Side-chain requirements of a minibinder against a Gilvibacter protein

The target is a Gilvibacter protein containing an NADH:ubiquinone oxidoreductase intermediate-associated protein 30 domain. The sequence used here may be a single domain of it.

Target sequence: MITKASVLIAVITMWATQPLLLDFGTTGNNQEWFALNDNVMGGVSSGKLRYTPSSFVFEGQVSLENNGGFASARGPFEAMDLSKFSTVIIKYRSSGMDFALSLNNSRLWYRPNYKSKLPNTNGQWKIINLDINAFKEYRVGKETGNSIDKKVLQKIIRLGIISDEKRAGIYSIEVDFIKFS

The starting design, a minibinder of 93 residues: NEENEGKVTRGMAMFFIAALTVMFPEEEIGLTEEKLDAIIEEVSKMPERVSVKEALEVLQKHGVNISREDFDKKLRKIFKDHGLPLNEKLFER

Computed backbone of the complex, before any changes:
């Protein structure tokens, strides 16, 4: 028998119970991320993204020639309200340079992106927790001094992992999952 | 080219204009996101080469409150910060 109270509880439970999980890999729920490098600005860096059964691997070489010097792996454009979460949990391993997890609320290159650091793991798997409210705002490559706010979190349209230092060389980052909770 | 002396590409002009949002609080010069969108759209339709005067005129047309002296000062800082050779012809009339 369904009562008004039972329907209300079911609706509240549905809203309260949905973490967002990106489980990368050919056996996971996400194979949509791709490499996007600095060649759109005339750079010559290389980067390739491939899927394992349980992860993606993004690896290549960064060159500082021709105003280059960044590498990125990007998800598809997809509207997401992340304001209901407090934590981003990521399982990854990296080498060669520092990376950051980025959030974007616009397709426009001159609008800000919001970053939180992913320390170099020196090839070891790590699980780290990031405070979603502590992501830092960047515009045209410079930190503005602001942290991400709730209105921006309500309107996120893209996630990414980007190089977080101006450094030439061979790099790798492998990501098992990203979870918002 | 002598006709291009004192000008930058319109892509560089758009970059400089976007960089103002880092260099000035919005309330100081009135460069809102809506104005920035409109300004970038207008500059994207200009000739391939753009002067400092032309870029500033677009900003002021959209109600951005920045003096020529402040604009020149910030432009010099952008060139320095990005290791770009400073072209003094940009700051002449």
């Amino acid at each position: 028998m369904i009562t008004k109270a039972s329907v209300l509880i079911a609706v509240i439970t549905m809203w309260a119970t949905q973490p967002l999980l990106l489980d990368f890999g050919t056996t996971g729920n996400n194979q949509e991320w791709f490499a996007l490098n600095d060649n759109v600005m005339g750079g010559v860096s290389s980067g390739k993204l491939r899927y394992t059964p349980s992860s993606f691997v993004f690896e290549g070489q960064v060159s500082l020639e021709n105003n280059g010097g960044f590498a990125s792996a990007r998800g598809p454009f997809e509207a997401m309200d992340l304001s209901k979460f407090s934590t981003v949990i990521i399982k990854y391993r990296s080498s060669g340079m520092d990376f950051a997890l980025s959030l974007n609320n616009s397709r426009l290159w001159y609008r800000p992106n919001y970053k939180s650091k992913l320390p170099n793991t020196n090839g070891q798997w790590k699980i780290i927790n990031l405070d979603i409210n502590a992501f830092k705002e960047y515009r045209v490559g410079k930190e503005t001094g602001n942290s991400i706010d709730k209105k921006v979190l309500q309107k996120i349209i893209r996630l990414g992992i980007i190089s977080d230092e101006k450094r030439a060389g061979i790099y790798s980052i492998e990501v098992d999952f990203i979870k918002f909770s | 080219n002598e006709e291009n002396e004192g000008k930058v590409t319109r892509g560089m002009a758009m970059f400089f204009i976007a960089a103002l949002t880092v260099m000035f609080p919005e309330e100081e010069i009135g460069l809102t996101e809506e104005k920035l969108d409109a300004i970038i759209e207008e500059v994207s339709k200009m000739p391939e080469r753009v002067s400092v005067k032309e870029a500033l005129e677009v900003l002021q047309k959209h109600g951005v409150n920045i003096s020529r002296e402040d604009f020149d000062k910030k432009l010099r800082k952008i060139f320095k910060d990005h290791g770009l050779p400073l072209n003094e012809k940009l700051f002449e009339r």

The site lies mostly in target loops, where the aromatic W109 and Y110 and the nonpolar V140 sit among the positively charged R111, R139 and K142. From binder helix 1, M14 rests against target W109, F15 against V140, and T21 and V22 against R139. From helix 2, L36, D37 and I40 meet target Y110, D37 also pairs with R111, and E33 pairs with both arginines. Helix 4 reaches target K142 through D81.

All structures and effects described here come from a model that predicts structure, and none was measured in an experiment. Each candidate is a mutation of the binder, made on the best design so far and compared with it. A mutation is carried forward only if the candidate ranks higher.

1. D81->E lengthens an acidic side chain on helix 4 that forms a salt bridge with target K142. The candidate ranks about the same, so D81 stays. Glutamate keeps the bridge, which suggests that the flexible lysine accommodates either length. Elsewhere, binder A18 gains contact with target W109, while binder T21 loses its packing and hydrogen bond with target R139.

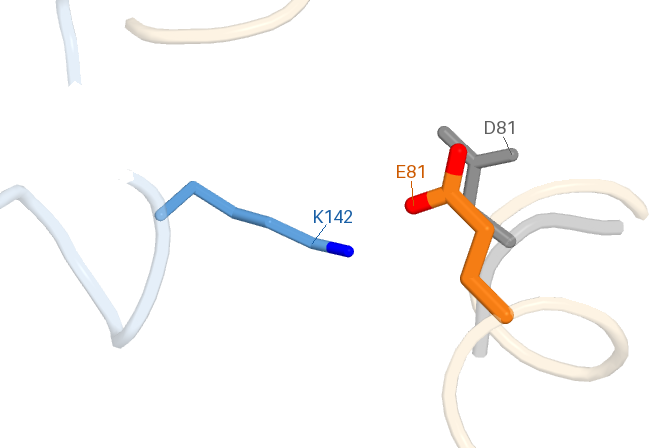
D81->E beside target K142, with the old side chain in gray, the new one in orange and the target residue in blue. Throughout, dashed lines are the polar contacts of just the one model drawn; some don't hold up in repeat predictions, and the text doesn't count them.

2. A18->L enlarges a helix 1 residue that only grazes target Y110 and V140. The result is a predicted loss, and the binder can no longer be placed on the target with confidence. A likely reason is that the space here fits a methyl group and little more. Light contact need not mean that there is room to fill.

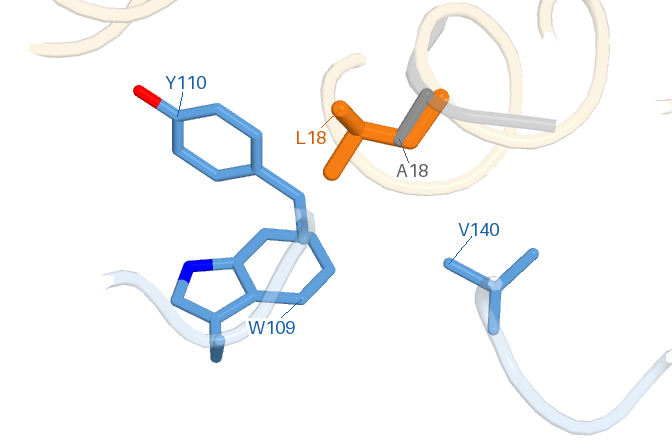
A18->L laid onto the earlier design's pose, with target W109, Y110 and V140.

3. L36->I exchanges a helix 2 leucine, which lies against target Y110, for its isomer. This candidate comes out behind in the prediction. It has no reliable bound arrangement, so its contacts cannot be read. Isoleucine branches closer to the backbone than leucine does, which may suit both the helix and the tyrosine ring less well.

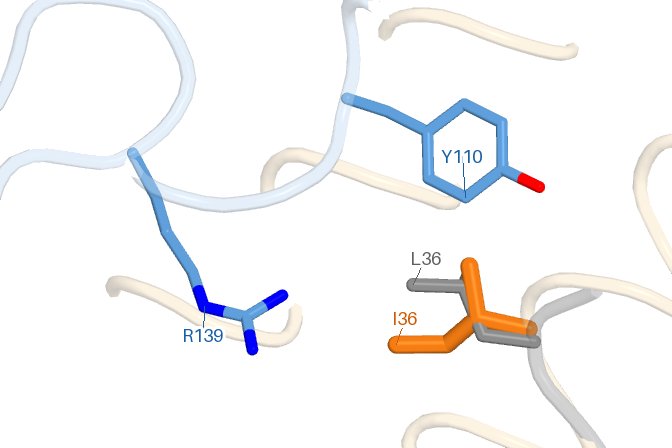
L36->I laid onto the earlier design's pose, with target Y110 and R139.

4. P85->K replaces a loop proline that has no consistent contact with the target. The predicted effect is positive, and K85 is carried forward. The lysine only brushes target N67, but helix 1 gains packing: binder M12 with target N67, F15 with M41, and A18 with W109. Releasing proline's constraint on the backbone may let the binder settle more closely.

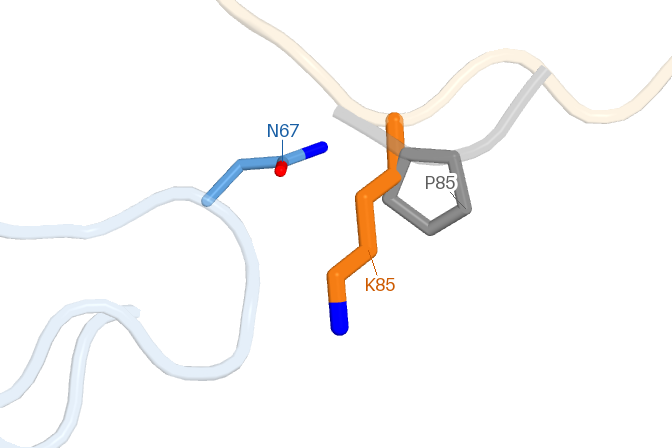
P85->K near target N67, with the earlier binder laid onto the candidate's pose.

5. F15->R puts a charged side chain on helix 1, where the phenyl ring sits against target M41 and V140. The candidate ranks lower. Arginine leans on target W109 and gives up both earlier partners. Its charged tip is probably a poor substitute for a ring on this nonpolar patch.

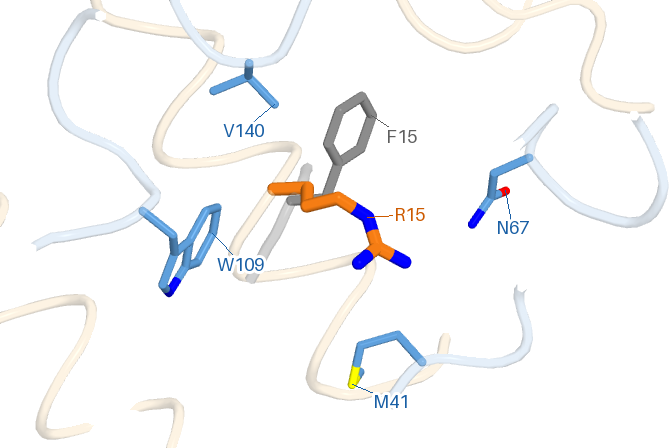
F15->R among target M41, N67, W109 and V140.

6. D81->K reverses the charge of a helix 4 residue that now makes only light contact with target K142. The mutation is predicted to impair binding. The lysine finds no lasting partner, and binder D37 stops packing against target Y110. Since glutamate is tolerated here, repulsion from target K142 is a reasonable explanation.

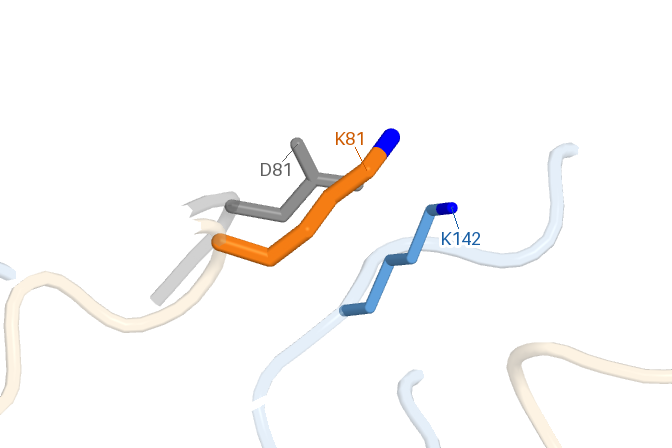
D81->K beside target K142.

7. T9->P changes a loop residue just ahead of helix 1, where threonine has no regular partner on the target. This brings a predicted gain, and P9 is kept. Proline fits against target M41 and G42, binder M12 shifts from target N67 to M41, and binder A18 adds contact with target V140. The ring probably supplies useful nonpolar surface, and may also steady the entry into the helix.

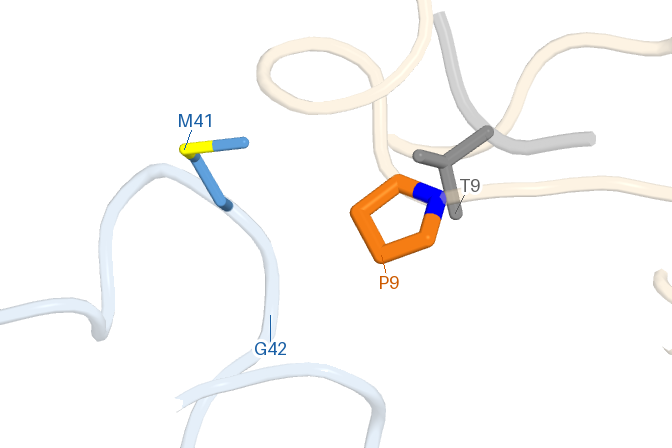
T9->P with target M41 and G42.

8. A18->Q introduces a longer, polar side chain where the helix 1 alanine now nestles among target W109, Y110 and V140. The predicted loss is large, and the model settles on no dependable complex. Both leucine and glutamine fare poorly here, which points to size as the shared problem. Burying a polar amide may add a further cost.

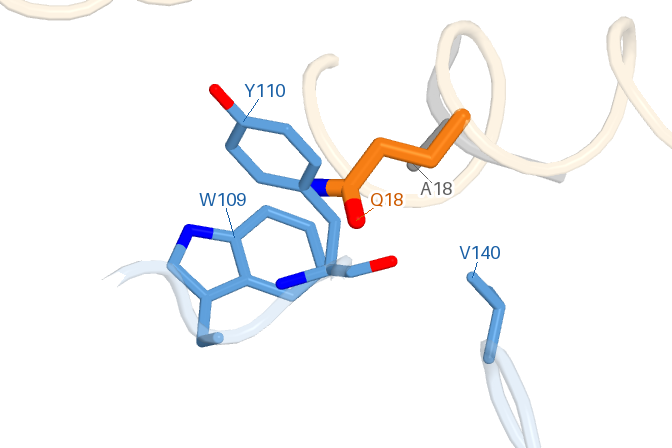
A18->Q laid onto the earlier design's pose, with target W109, Y110 and V140.

9. E33->L removes a helix 2 carboxylate that forms salt bridges with target R111 and R139. The prediction is essentially unchanged, and E33 remains. Leucine just reaches target R139, while binder T21 gains a hydrogen bond to that arginine. The new bond may offset the lost bridges, or the bridges may be worth little, as is common where water competes for the charges.

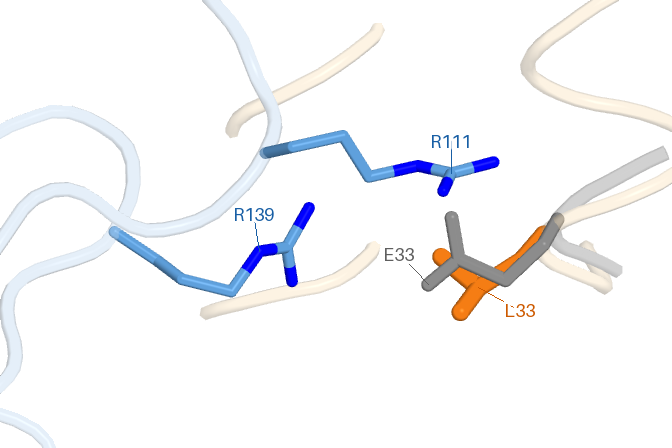
E33->L with target R111 and R139.

10. M14->R replaces the helix 1 methionine that lies against target W109. The candidate comes out far behind in the prediction, with its placement on the target uncertain. Arginine can stack on tryptophan in other settings, but here it would bring positive charge to an already basic surface. The flexible, nonpolar methionine probably suits this ring much better.

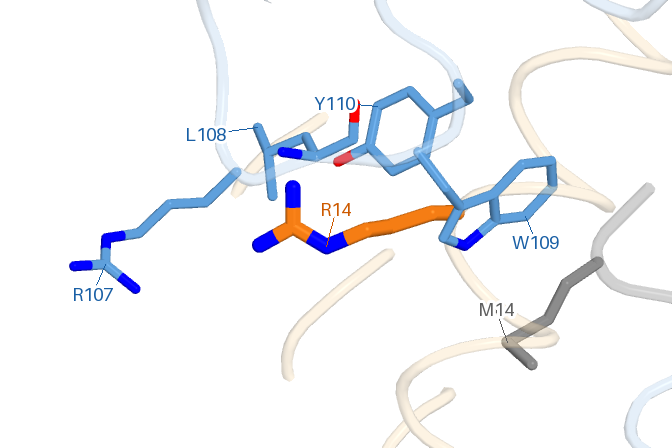
M14->R laid onto the earlier design's pose, with target R107, L108, W109 and Y110.

11. F15->A takes away the helix 1 ring that covers target M41 and V140. The predicted effect is strongly negative, and no trustworthy binding arrangement emerges. A methyl group presumably cannot span these two target residues. Arginine, despite its own loss, at least has the length to reach another partner.

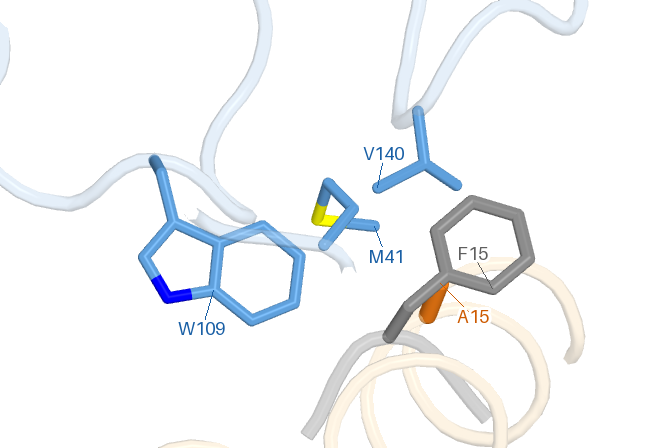
F15->A with target M41, W109 and V140.

12. F15->Y adds a hydroxyl to the same ring, again next to target M41 and V140. The candidate is level with the best design so far, which keeps F15. Tyrosine holds both contacts, adds target W109 and forms a hydrogen bond to the backbone of target V140. Binder H82 loses its own bond to that backbone, so the changes may cancel.

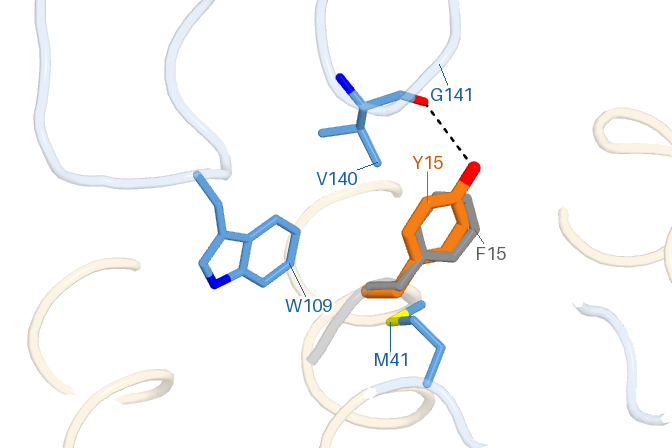
F15->Y with target M41, W109, V140 and G141.

13. F79->Q puts a polar residue on helix 4 in place of a ring that skims target N67. There is no clear predicted effect, and the mutation is not kept. Glutamine makes no consistent target contact. Binder M12 gains packing with target N67, while binder A18 loses it with target V140. This phenylalanine seems to matter little to the interface.

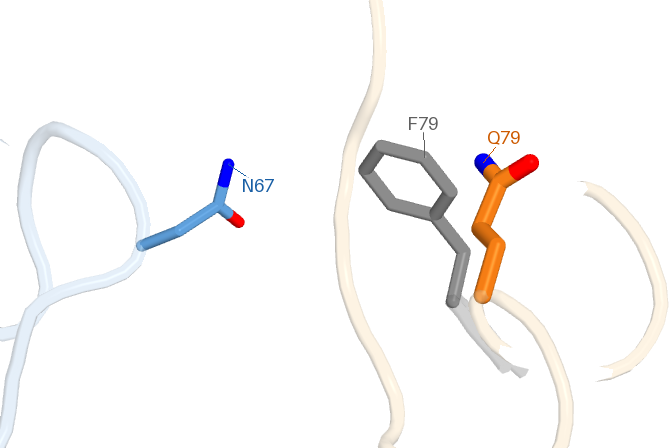
F79->Q near target N67.

14. F16->L trims a helix 1 side chain that has no sustained contact with the target. The candidate ranks higher and becomes the best design so far. Leucine makes no such contact either, and the interface contacts do not explain the gain. Better packing within the binder is one possibility.

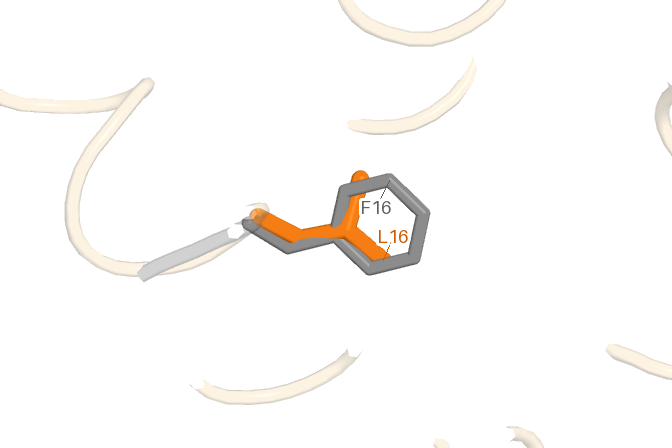
F16->L, with no target residue close enough to be drawn.

15. L36->V shortens the helix 2 side chain that rests on target Y110. A predicted loss follows, even though valine still meets the tyrosine. Valine and isoleucine both branch at the beta carbon and both rank below leucine. Leucine's shape, or its stronger preference for helices, is therefore likely to count as well as its nonpolar character.

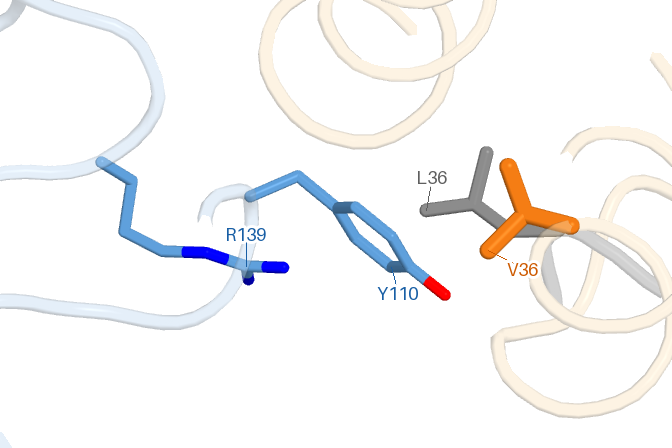
L36->V with target Y110 and R139.

16. T21->K places a long, positive side chain on helix 1, where threonine is now in slight contact with target R139. The mutation is predicted to improve binding and is carried forward. Lysine's contact with that arginine is also slight, but binder D81 regains its salt bridge with target K142. Charge pairing alone would argue against lysine here, so the benefit may be indirect, perhaps through a more stable helix.

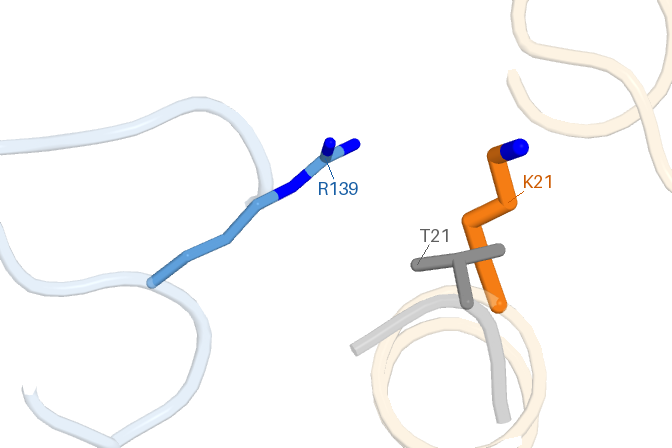
T21->K beside target R139.

17. D37->A removes a helix 2 carboxylate that lies against target Y110, forms a hydrogen bond with it and makes a salt bridge with target R111. The ranking hardly moves, so D37 stays. Alanine retains only a glancing contact with the tyrosine. Its preference for helices may make up for the lost bonds, or those bonds may barely repay the cost of taking the aspartate out of water.

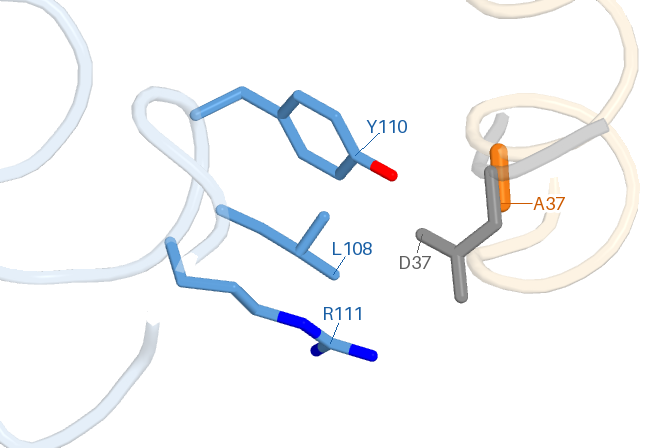
D37->A with target L108, Y110 and R111.

18. F15->W enlarges the helix 1 ring that contacts target M41 and V140. The candidate comes out neither ahead nor behind, and F15 is retained. Tryptophan keeps both partners and adds target W109, but binder M12 loses its packing with target M41, and binder D81 its bridge with target K142. The larger ring appears to fit at some expense to other contacts.

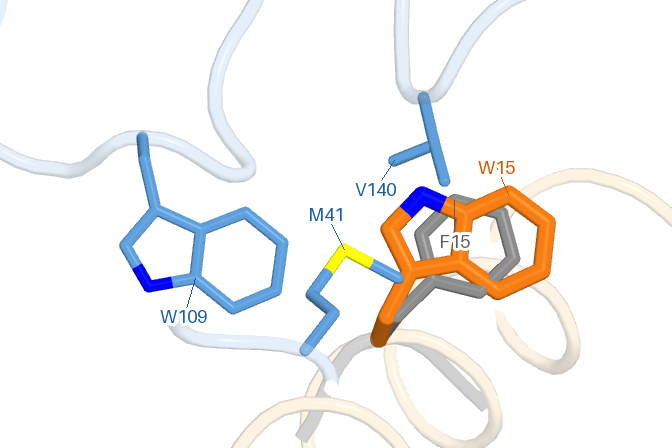
F15->W with target M41, W109 and V140.

The best design overall is candidate 16, which carries T9->P + F16->L + T21->K + P85->K. It ranks far higher than the starting design, and its interface is predicted with confidence.

Final sequence: NEENEGKVPRGMAMFLIAALKVMFPEEEIGLTEEKLDAIIEEVSKMPERVSVKEALEVLQKHGVNISREDFDKKLRKIFKDHGLKLNEKLFER

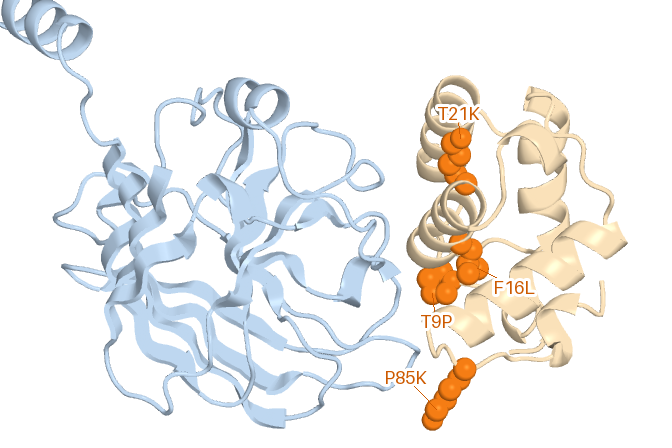
The whole final complex, with the target in pale blue, the binder in pale orange and the side chains that differ from the start as orange spheres.

Against this target, the predictions favor a closely fitted nonpolar face on binder helix 1. Position 14 suits methionine against target W109, position 15 calls for an aromatic ring across target M41 and V140, and position 18 suits the small alanine among target W109, Y110 and V140. Phenylalanine, tyrosine and tryptophan serve about equally at 15. On helix 2, leucine is preferred at 36, where it joins binder I40 against target Y110.

Around this center, the predictions favor proline at binder position 9, against target M41 and G42, and an acidic residue at 81, opposite target K142. Leucine at 16 and lysines at 21 and 85 are also favored, probably for largely indirect reasons, although the K85 backbone forms a hydrogen bond with target N67 in the final model. Binder E33, D37 and F79 each tolerate the one replacement tried. The changes to avoid, by the same predictions, are arginine at 14 or 15, loss of the ring at 15, added bulk at 18, beta-branching at 36 and positive charge at 81.